The target is a bacterial HAD-IB family hydrolase.

Target sequence: MVAAFFDVDGTLTRTNVLMPLAWYQRAHLPPWRYYLWLTGLLLHVPIYWLVDRIDRSLFVRLFYRRYAGLPAEPVRRWHHHHFLTILLPLIRKEALACVRTHQAQGHRIVLVTGNLDFAIAPLAEWLGADLLAASLEERDGLFTGRLMSSPMVGKAKAEAVLRYAQQHDIDLNRSYAYGDSVSDAFLLALVGHPVAVNPDRSLQRLAHRNGWQIVSWR

Starting binder sequence: MSKSEFEEAFKRAAKDPKVKEKLRKIGLSEEDKDNPESTPIILQHMEQIALKQFGGDEELAREFISKAEDKIKELGNKGVYYFIAFYLALL

Backbone model:
């Protein structure tokens, strides 16, 4: 069985992991409180950038702490009903064409993302894809801000793909993987057909060194 | 802001006389960015910043400092020194 593994944020879509929370808050706060909250978030971007440069896993764990205390079912329900309409216009046209080409060849489509399961599941369903994503811990109907497992980034992302491939009899040597960040390098190294999509500088160097395909998707 | 824009902002902050004075008040000077013996003091300040930014989460702060120390062993003090300068510029 051949699969095509797609990173979501930055690869399949023009999005980042901050957007599901930002759009939820936009929908649920009065405008003045939303802009105050948003300003506070934007002031943290330089520090989030530094933490991400040191360790993507730490950045993701730090950011998801912002979910602590939010009501789990209302947040999940809102994303299920509304967030896909926000995501659809942000899908890269070339990425969608690539997914459809793989599907026409009978390949299994798998989304692999450090983003949250409830935010991306409607997109996975819409594409006809399986989803490997992050899950937030819940206690007494509230998110705790902690992940249920290691963040789905870097090495952990590659390990999840290995388990998925073993469970579904996927031939990784014949399979494809698509990512935009050096954090995806472990995943890209697992497959016979790695593709760097709009790669960051570090991934671009690694792709040149290893002879990996590089593409530019809009 | 692009990644290169952040790096330039960090370096620009370190040249600001007001930021240099704030650095001096916490015991840091420009020579510390090039002195390996200054690594413990640089990491001590980085830990204080991490504790504030991580909401007092000592486990995450400790993990961050461990990984920052690994970066210092590889690349030297400059990057972390410049970040401290930028952080002080925001205060």

All structures and binding effects described here are computational predictions, not experimental measurements.

The first candidate, K71R, is predicted to bind worse than the starting design. The lysine, on binder helix 5, rests against target I54, whereas the arginine hydrogen bonds to the backbone of target R53 and I54. The pose shifts, and although some hydrophobic contacts form, binder F64 leaves target V51 and binder E7 loses its salt bridge to target R53. The rearrangement may cost more than the hydrogen bonding returns.

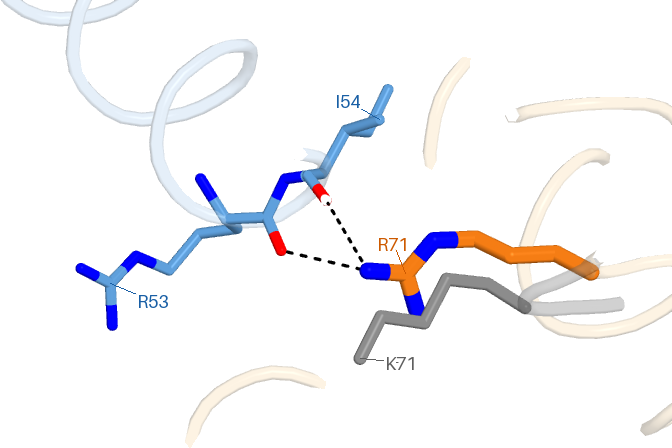
K71R beside target R53 and I54, with the old side chain in gray, the new one in orange and target residues in blue. Throughout, dashed lines are the polar contacts of just the one model drawn; the description keeps to bonds found in a majority of the models.

With E7L+E63M, predicted binding is essentially unchanged. On binder helix 1, the leucine gives up the glutamate's contacts with target W49 and R53 and finds no lasting partner. On helix 5, the methionine keeps contact with target L58, losing a salt bridge to target R61 but also removing a negative charge near target D55. These effects may offset one another, and the parent sequence stays as it is.

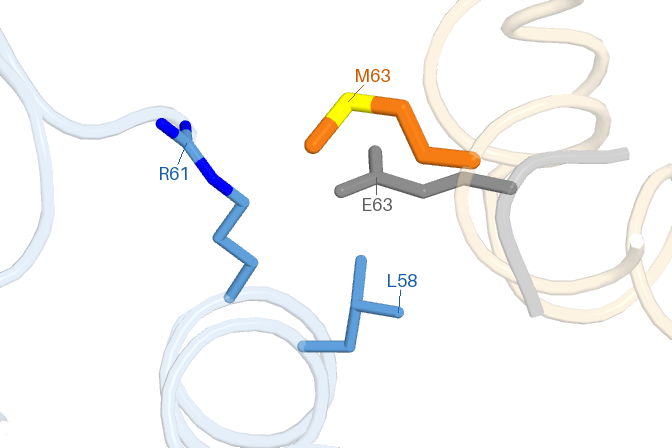
E63M with target L58 and R61.

F64Y+F83W is computed to be strongly unfavorable. In the parent sequence, binder F64 lies against target V51, I54 and L58, and F83, on helix 6, against target I47 and L50. The candidate cannot be placed reliably, so there are no new contacts to read. An added hydroxyl or a bulkier ring could fit poorly on this aliphatic surface, but the two mutations cannot be separated.

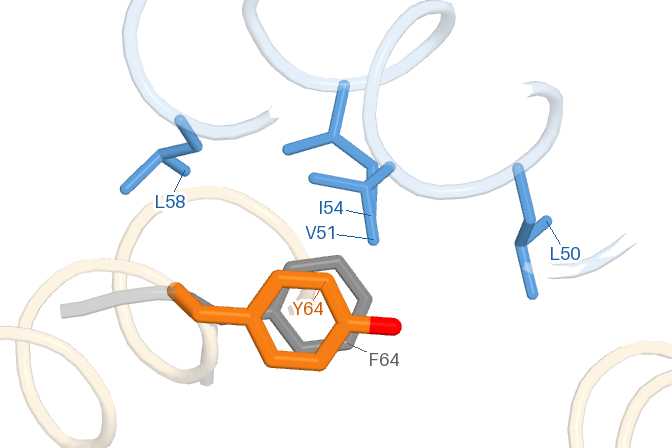
F64Y with target L50, V51, I54 and L58.

E63I+F83L leaves predicted binding about where it was, and is not kept. The isoleucine only grazes target L58, without the glutamate's attraction to target R61 or its repulsion from D55. Binder L83 covers target I47 and L50 as the phenylalanine did, which suggests that this site needs a hydrophobic side chain but not necessarily a ring.

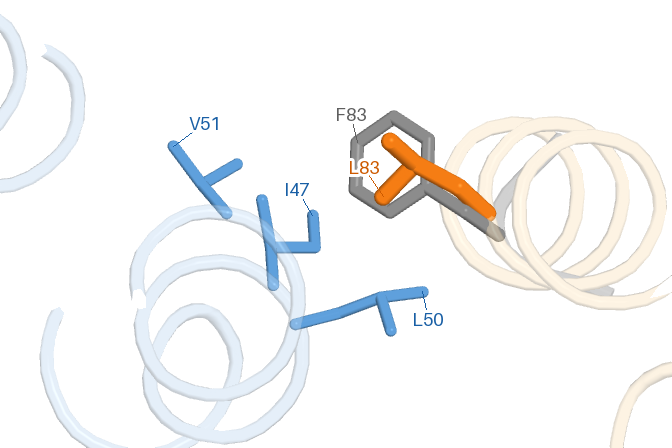
F83L with target I47, L50 and V51, the old binder superimposed on the new pose.

For E63Y, predicted binding is reduced. Locally the tyrosine looks reasonable, hydrogen bonding to target D55 and lying along L58 and R61. However, the glutamate's salt bridge is gone and the pose moves, breaking the salt bridges from binder K67 to target D55 and from binder E7 to target R53. Binder F64 also leaves target V51. Accommodating the ring seems to disturb pairings elsewhere.

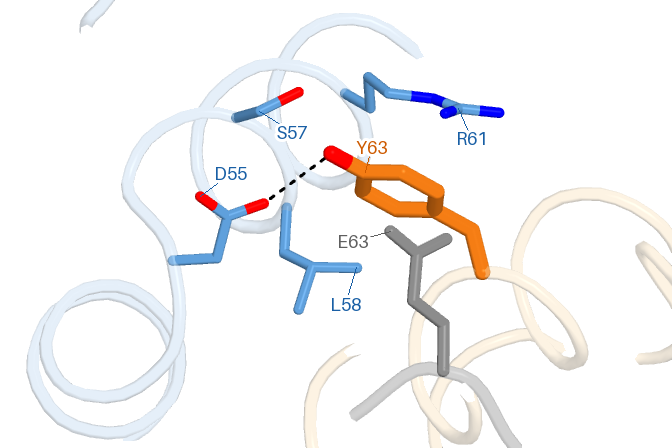
E63Y with target D55, S57, L58 and R61.

The K3R+F54S candidate is predicted to bind worse. Binder R3 still leans on target W49, but brings its positive charge near target R201. On helix 4, the serine forms a backbone hydrogen bond to target R65 while abandoning the phenylalanine's contacts with target V51 and L62. Charge repulsion and lost hydrophobic cover are both plausible causes.

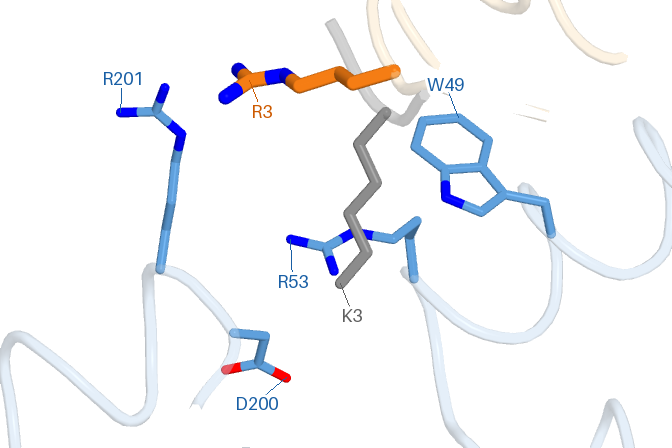
K3R with target W49, R53, D200 and R201.

F6L is computed to be unfavorable. The phenylalanine on binder helix 1 spans target V45, P46 and W49, while the leucine reaches only W49. Contacts elsewhere reshuffle, with binder F83 moving from target I47 toward I54. The broad ring probably matters here because it bridges neighboring residues that the smaller side chain cannot cover together.

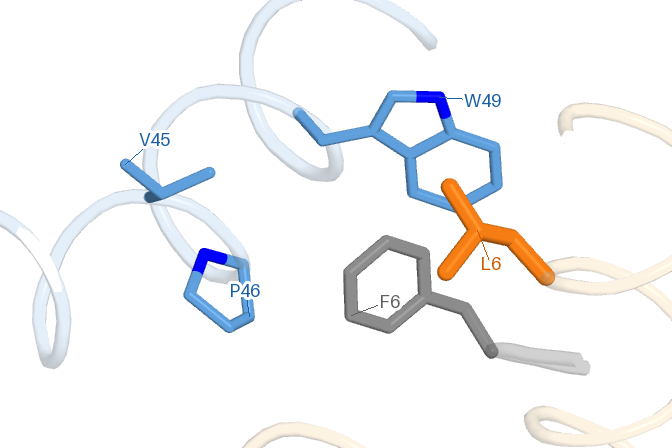
F6L with target V45, P46 and W49.

With L60Y+A68L, predicted binding is improved. Both mutations lie on binder helix 5. The original L60 touches target R61, whereas the tyrosine extends across target L58, R61 and L62 and hydrogen bonds to the L58 backbone. Binder A68 hardly reaches target I54, and the leucine closes that gap. Each larger side chain appears to fill available space, though their individual contributions are unknown. This candidate becomes the parent sequence.

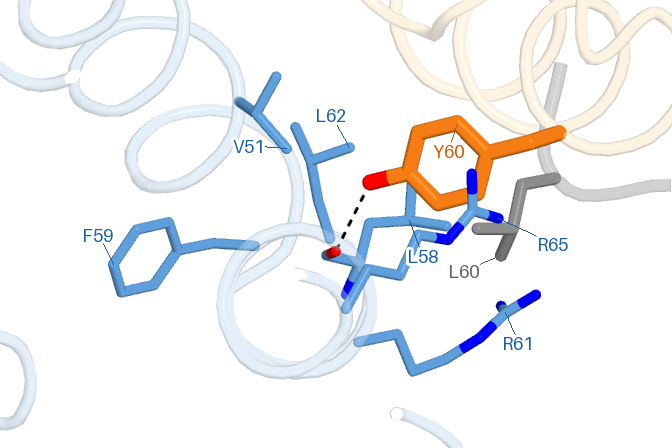
L60Y with target V51, L58, F59, R61, L62 and R65.

M46W+Q53F, both on binder helix 4, is predicted to bind much worse than the new parent. The tryptophan, like the methionine, just brushes target L50, and the phenylalanine meets target I47 as the glutamine already did. Meanwhile binder F54 loses target V51, binder D57 loses its salt bridge to target R65, and the hydrogen bond from binder Y60 disappears. The added bulk finds no new partner and may unsettle its neighbors.

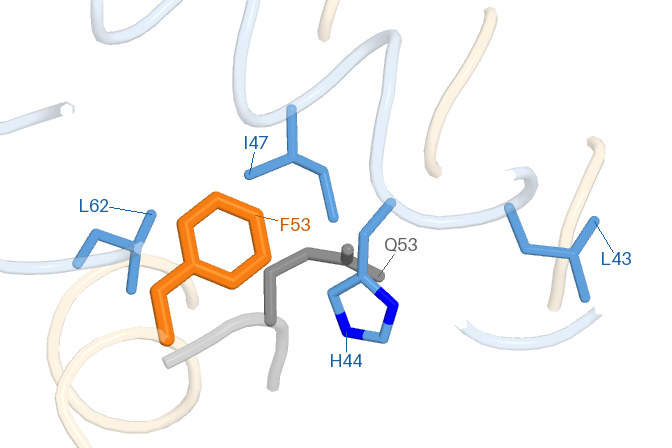
Q53F with target L43, H44, I47 and L62.

D57Q is computed to be strongly favorable. The aspartate, in the loop between binder helices 4 and 5, pairs with target R65; the glutamine instead lies against both R65 and target R146. Around it, binder Q53 gains a backbone hydrogen bond to R65, G56 gains one to R146, and E59 forms a salt bridge with R146. Some contacts go, including binder E63's salt bridge to target R61 and Y60's hydrogen bond to the target L58 backbone. The longer, neutral side chain apparently lets the whole loop settle against the arginines. D57Q joins L60Y+A68L in the parent sequence.

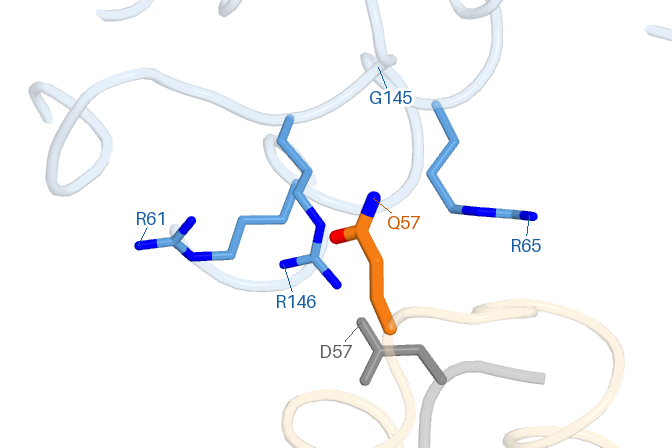
D57Q with target R61, R65, G145 and R146, the old binder overlaid on the new pose.

Predicted binding is sharply reduced for M46F+E63F. In the parent, binder M46 makes only glancing contact with target L50, and E63 touches target L58 close to D55. The candidate has no dependable docked structure, so contacts cannot explain the result. Aromatic residues at each position have appeared in earlier candidates that scored below their parents, hinting that neither site welcomes a ring.

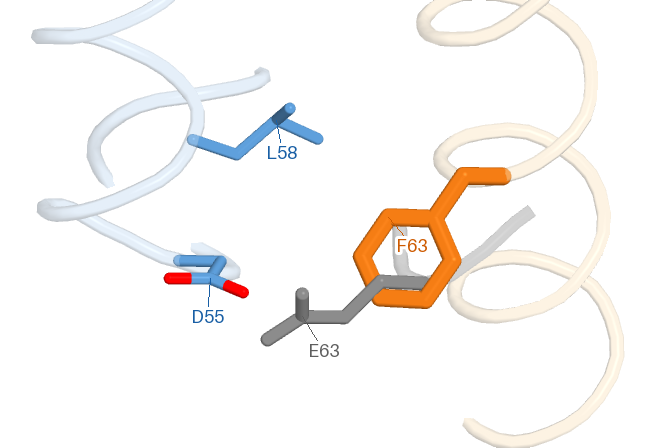
E63F with target D55 and L58.

When K71R is made on the current parent, predicted binding is about the same, and the lysine stays. The arginine again hydrogen bonds to the backbone of target R53, but now retains the lysine's hydrophobic contact with target I54. That may be why a mutation that was unfavorable in the starting design is tolerated here.

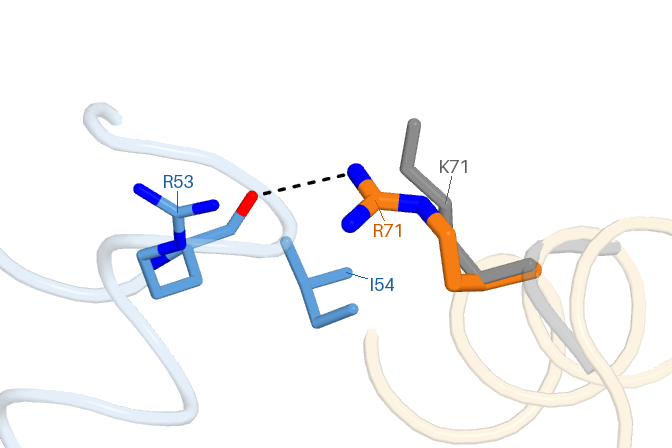
K71R with target R53 and I54.

F64N is predicted to bind far worse. In the parent, this binder phenylalanine sits against target L50, V51 and I54, and with asparagine the model finds no convincing placement. A short, polar amide would be a poor partner for those aliphatic side chains. Because this mutation stands alone, it is direct evidence that the predicted interface depends on F64.

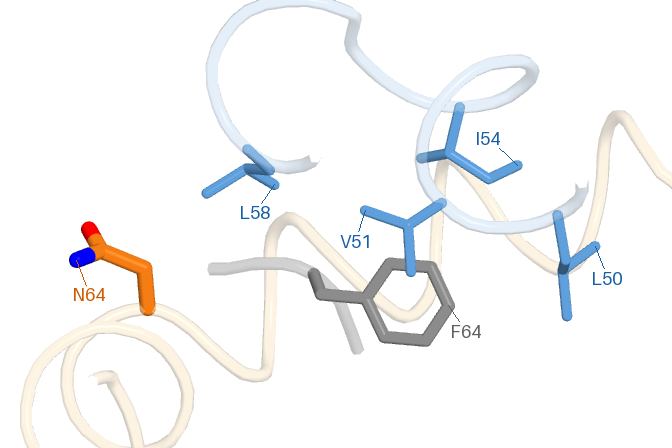
F64N with target L50, V51, I54 and L58, the variant superimposed on the earlier design's pose.

The mutation F54I is computed to be unfavorable. The isoleucine keeps the phenylalanine's contact with target L62, but the backbone hydrogen bond to target R65 is lost, as are those from binder Q53 to R65 and from binder G56 to target R146. Binder Q53 bonds to target H44 instead. Hydrophobicity alone seems insufficient, and the phenylalanine's shape may help position the adjoining loop.

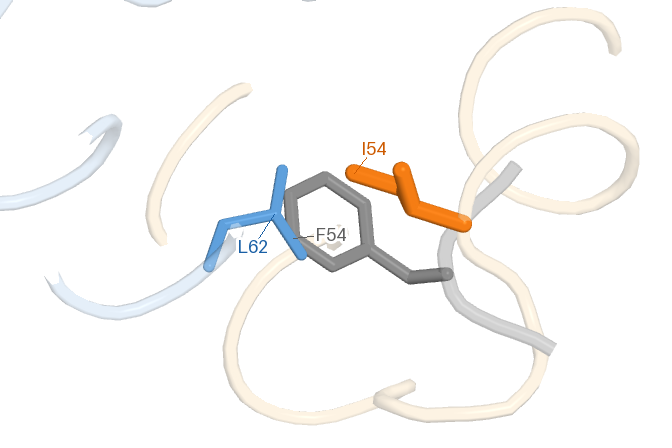
F54I with target L62, the old binder aligned to the new pose.

For K3M+E63K, predicted binding is reduced. Binder M3 lies against target W49 and R53 without the lysine's repulsion from R53, and binder K63 keeps target L58 while removing the like charge beside D55. Both look sensible locally, yet binder Q53 and F54 lose their backbone hydrogen bonds to target R65, and binder F10 leaves target P46. Those distant losses may explain the result, though which mutation causes them is unclear.

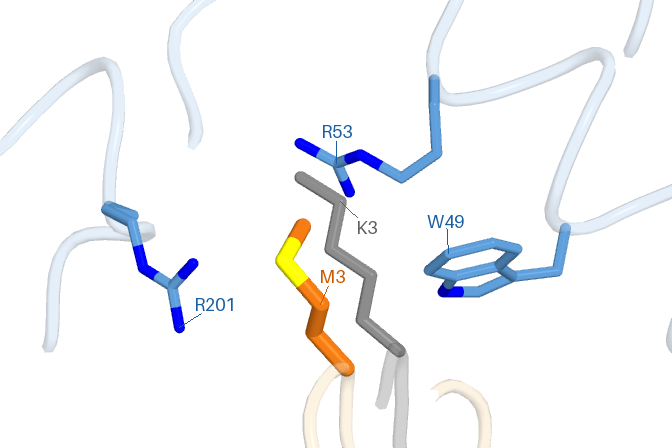
K3M with target W49, R53 and R201.

The best design is therefore D57Q+L60Y+A68L, which has a confidently modelled interface and is predicted to bind far better than the starting design.

Final binder sequence: MSKSEFEEAFKRAAKDPKVKEKLRKIGLSEEDKDNPESTPIILQHMEQIALKQFGGQEEYAREFISKLEDKIKELGNKGVYYFIAFYLALL

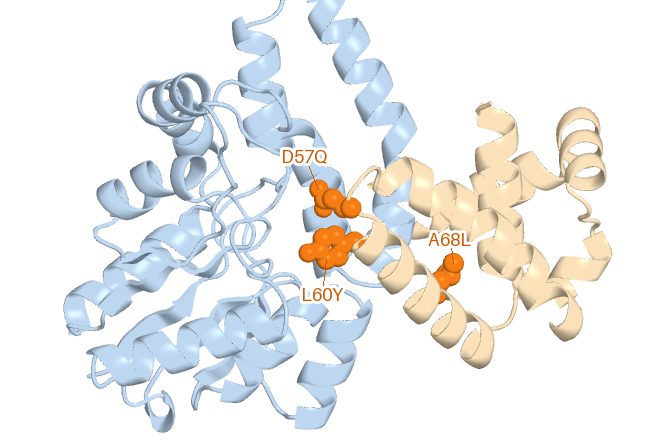
The final complex, with the target in pale blue, the binder in pale orange and side chains that differ from the start as orange spheres.

Taken together, the predictions favor a binder that covers the target's hydrophobic helical surface from V45 to L62 with well-fitted side chains. They favor phenylalanine at binder position 64 against target L50, V51 and I54, at position 6 across target V45, P46 and W49, and at position 54 beside target L62. Binder position 83 appears to accept phenylalanine or leucine over target I47 and L50. Tyrosine at 60 and leucine at 68, favorable as a pair, extend the coverage along target L58 and R61 and onto I54.

At the target's R65 and R146, the predictions favor glutamine over aspartate at binder position 57, with the nearby backbone hydrogen bonding to both arginines and binder E59 pairing with R146. They argue against shrinking the phenylalanines at binder positions 6 and 54, making position 64 polar, or putting a ring at 63, and more tentatively against aromatic bulk at 46 and 53. Above all, they disfavor gaining a local contact or relieving a like charge at the expense of the hydrophobic fit and the loop's hydrogen bonds.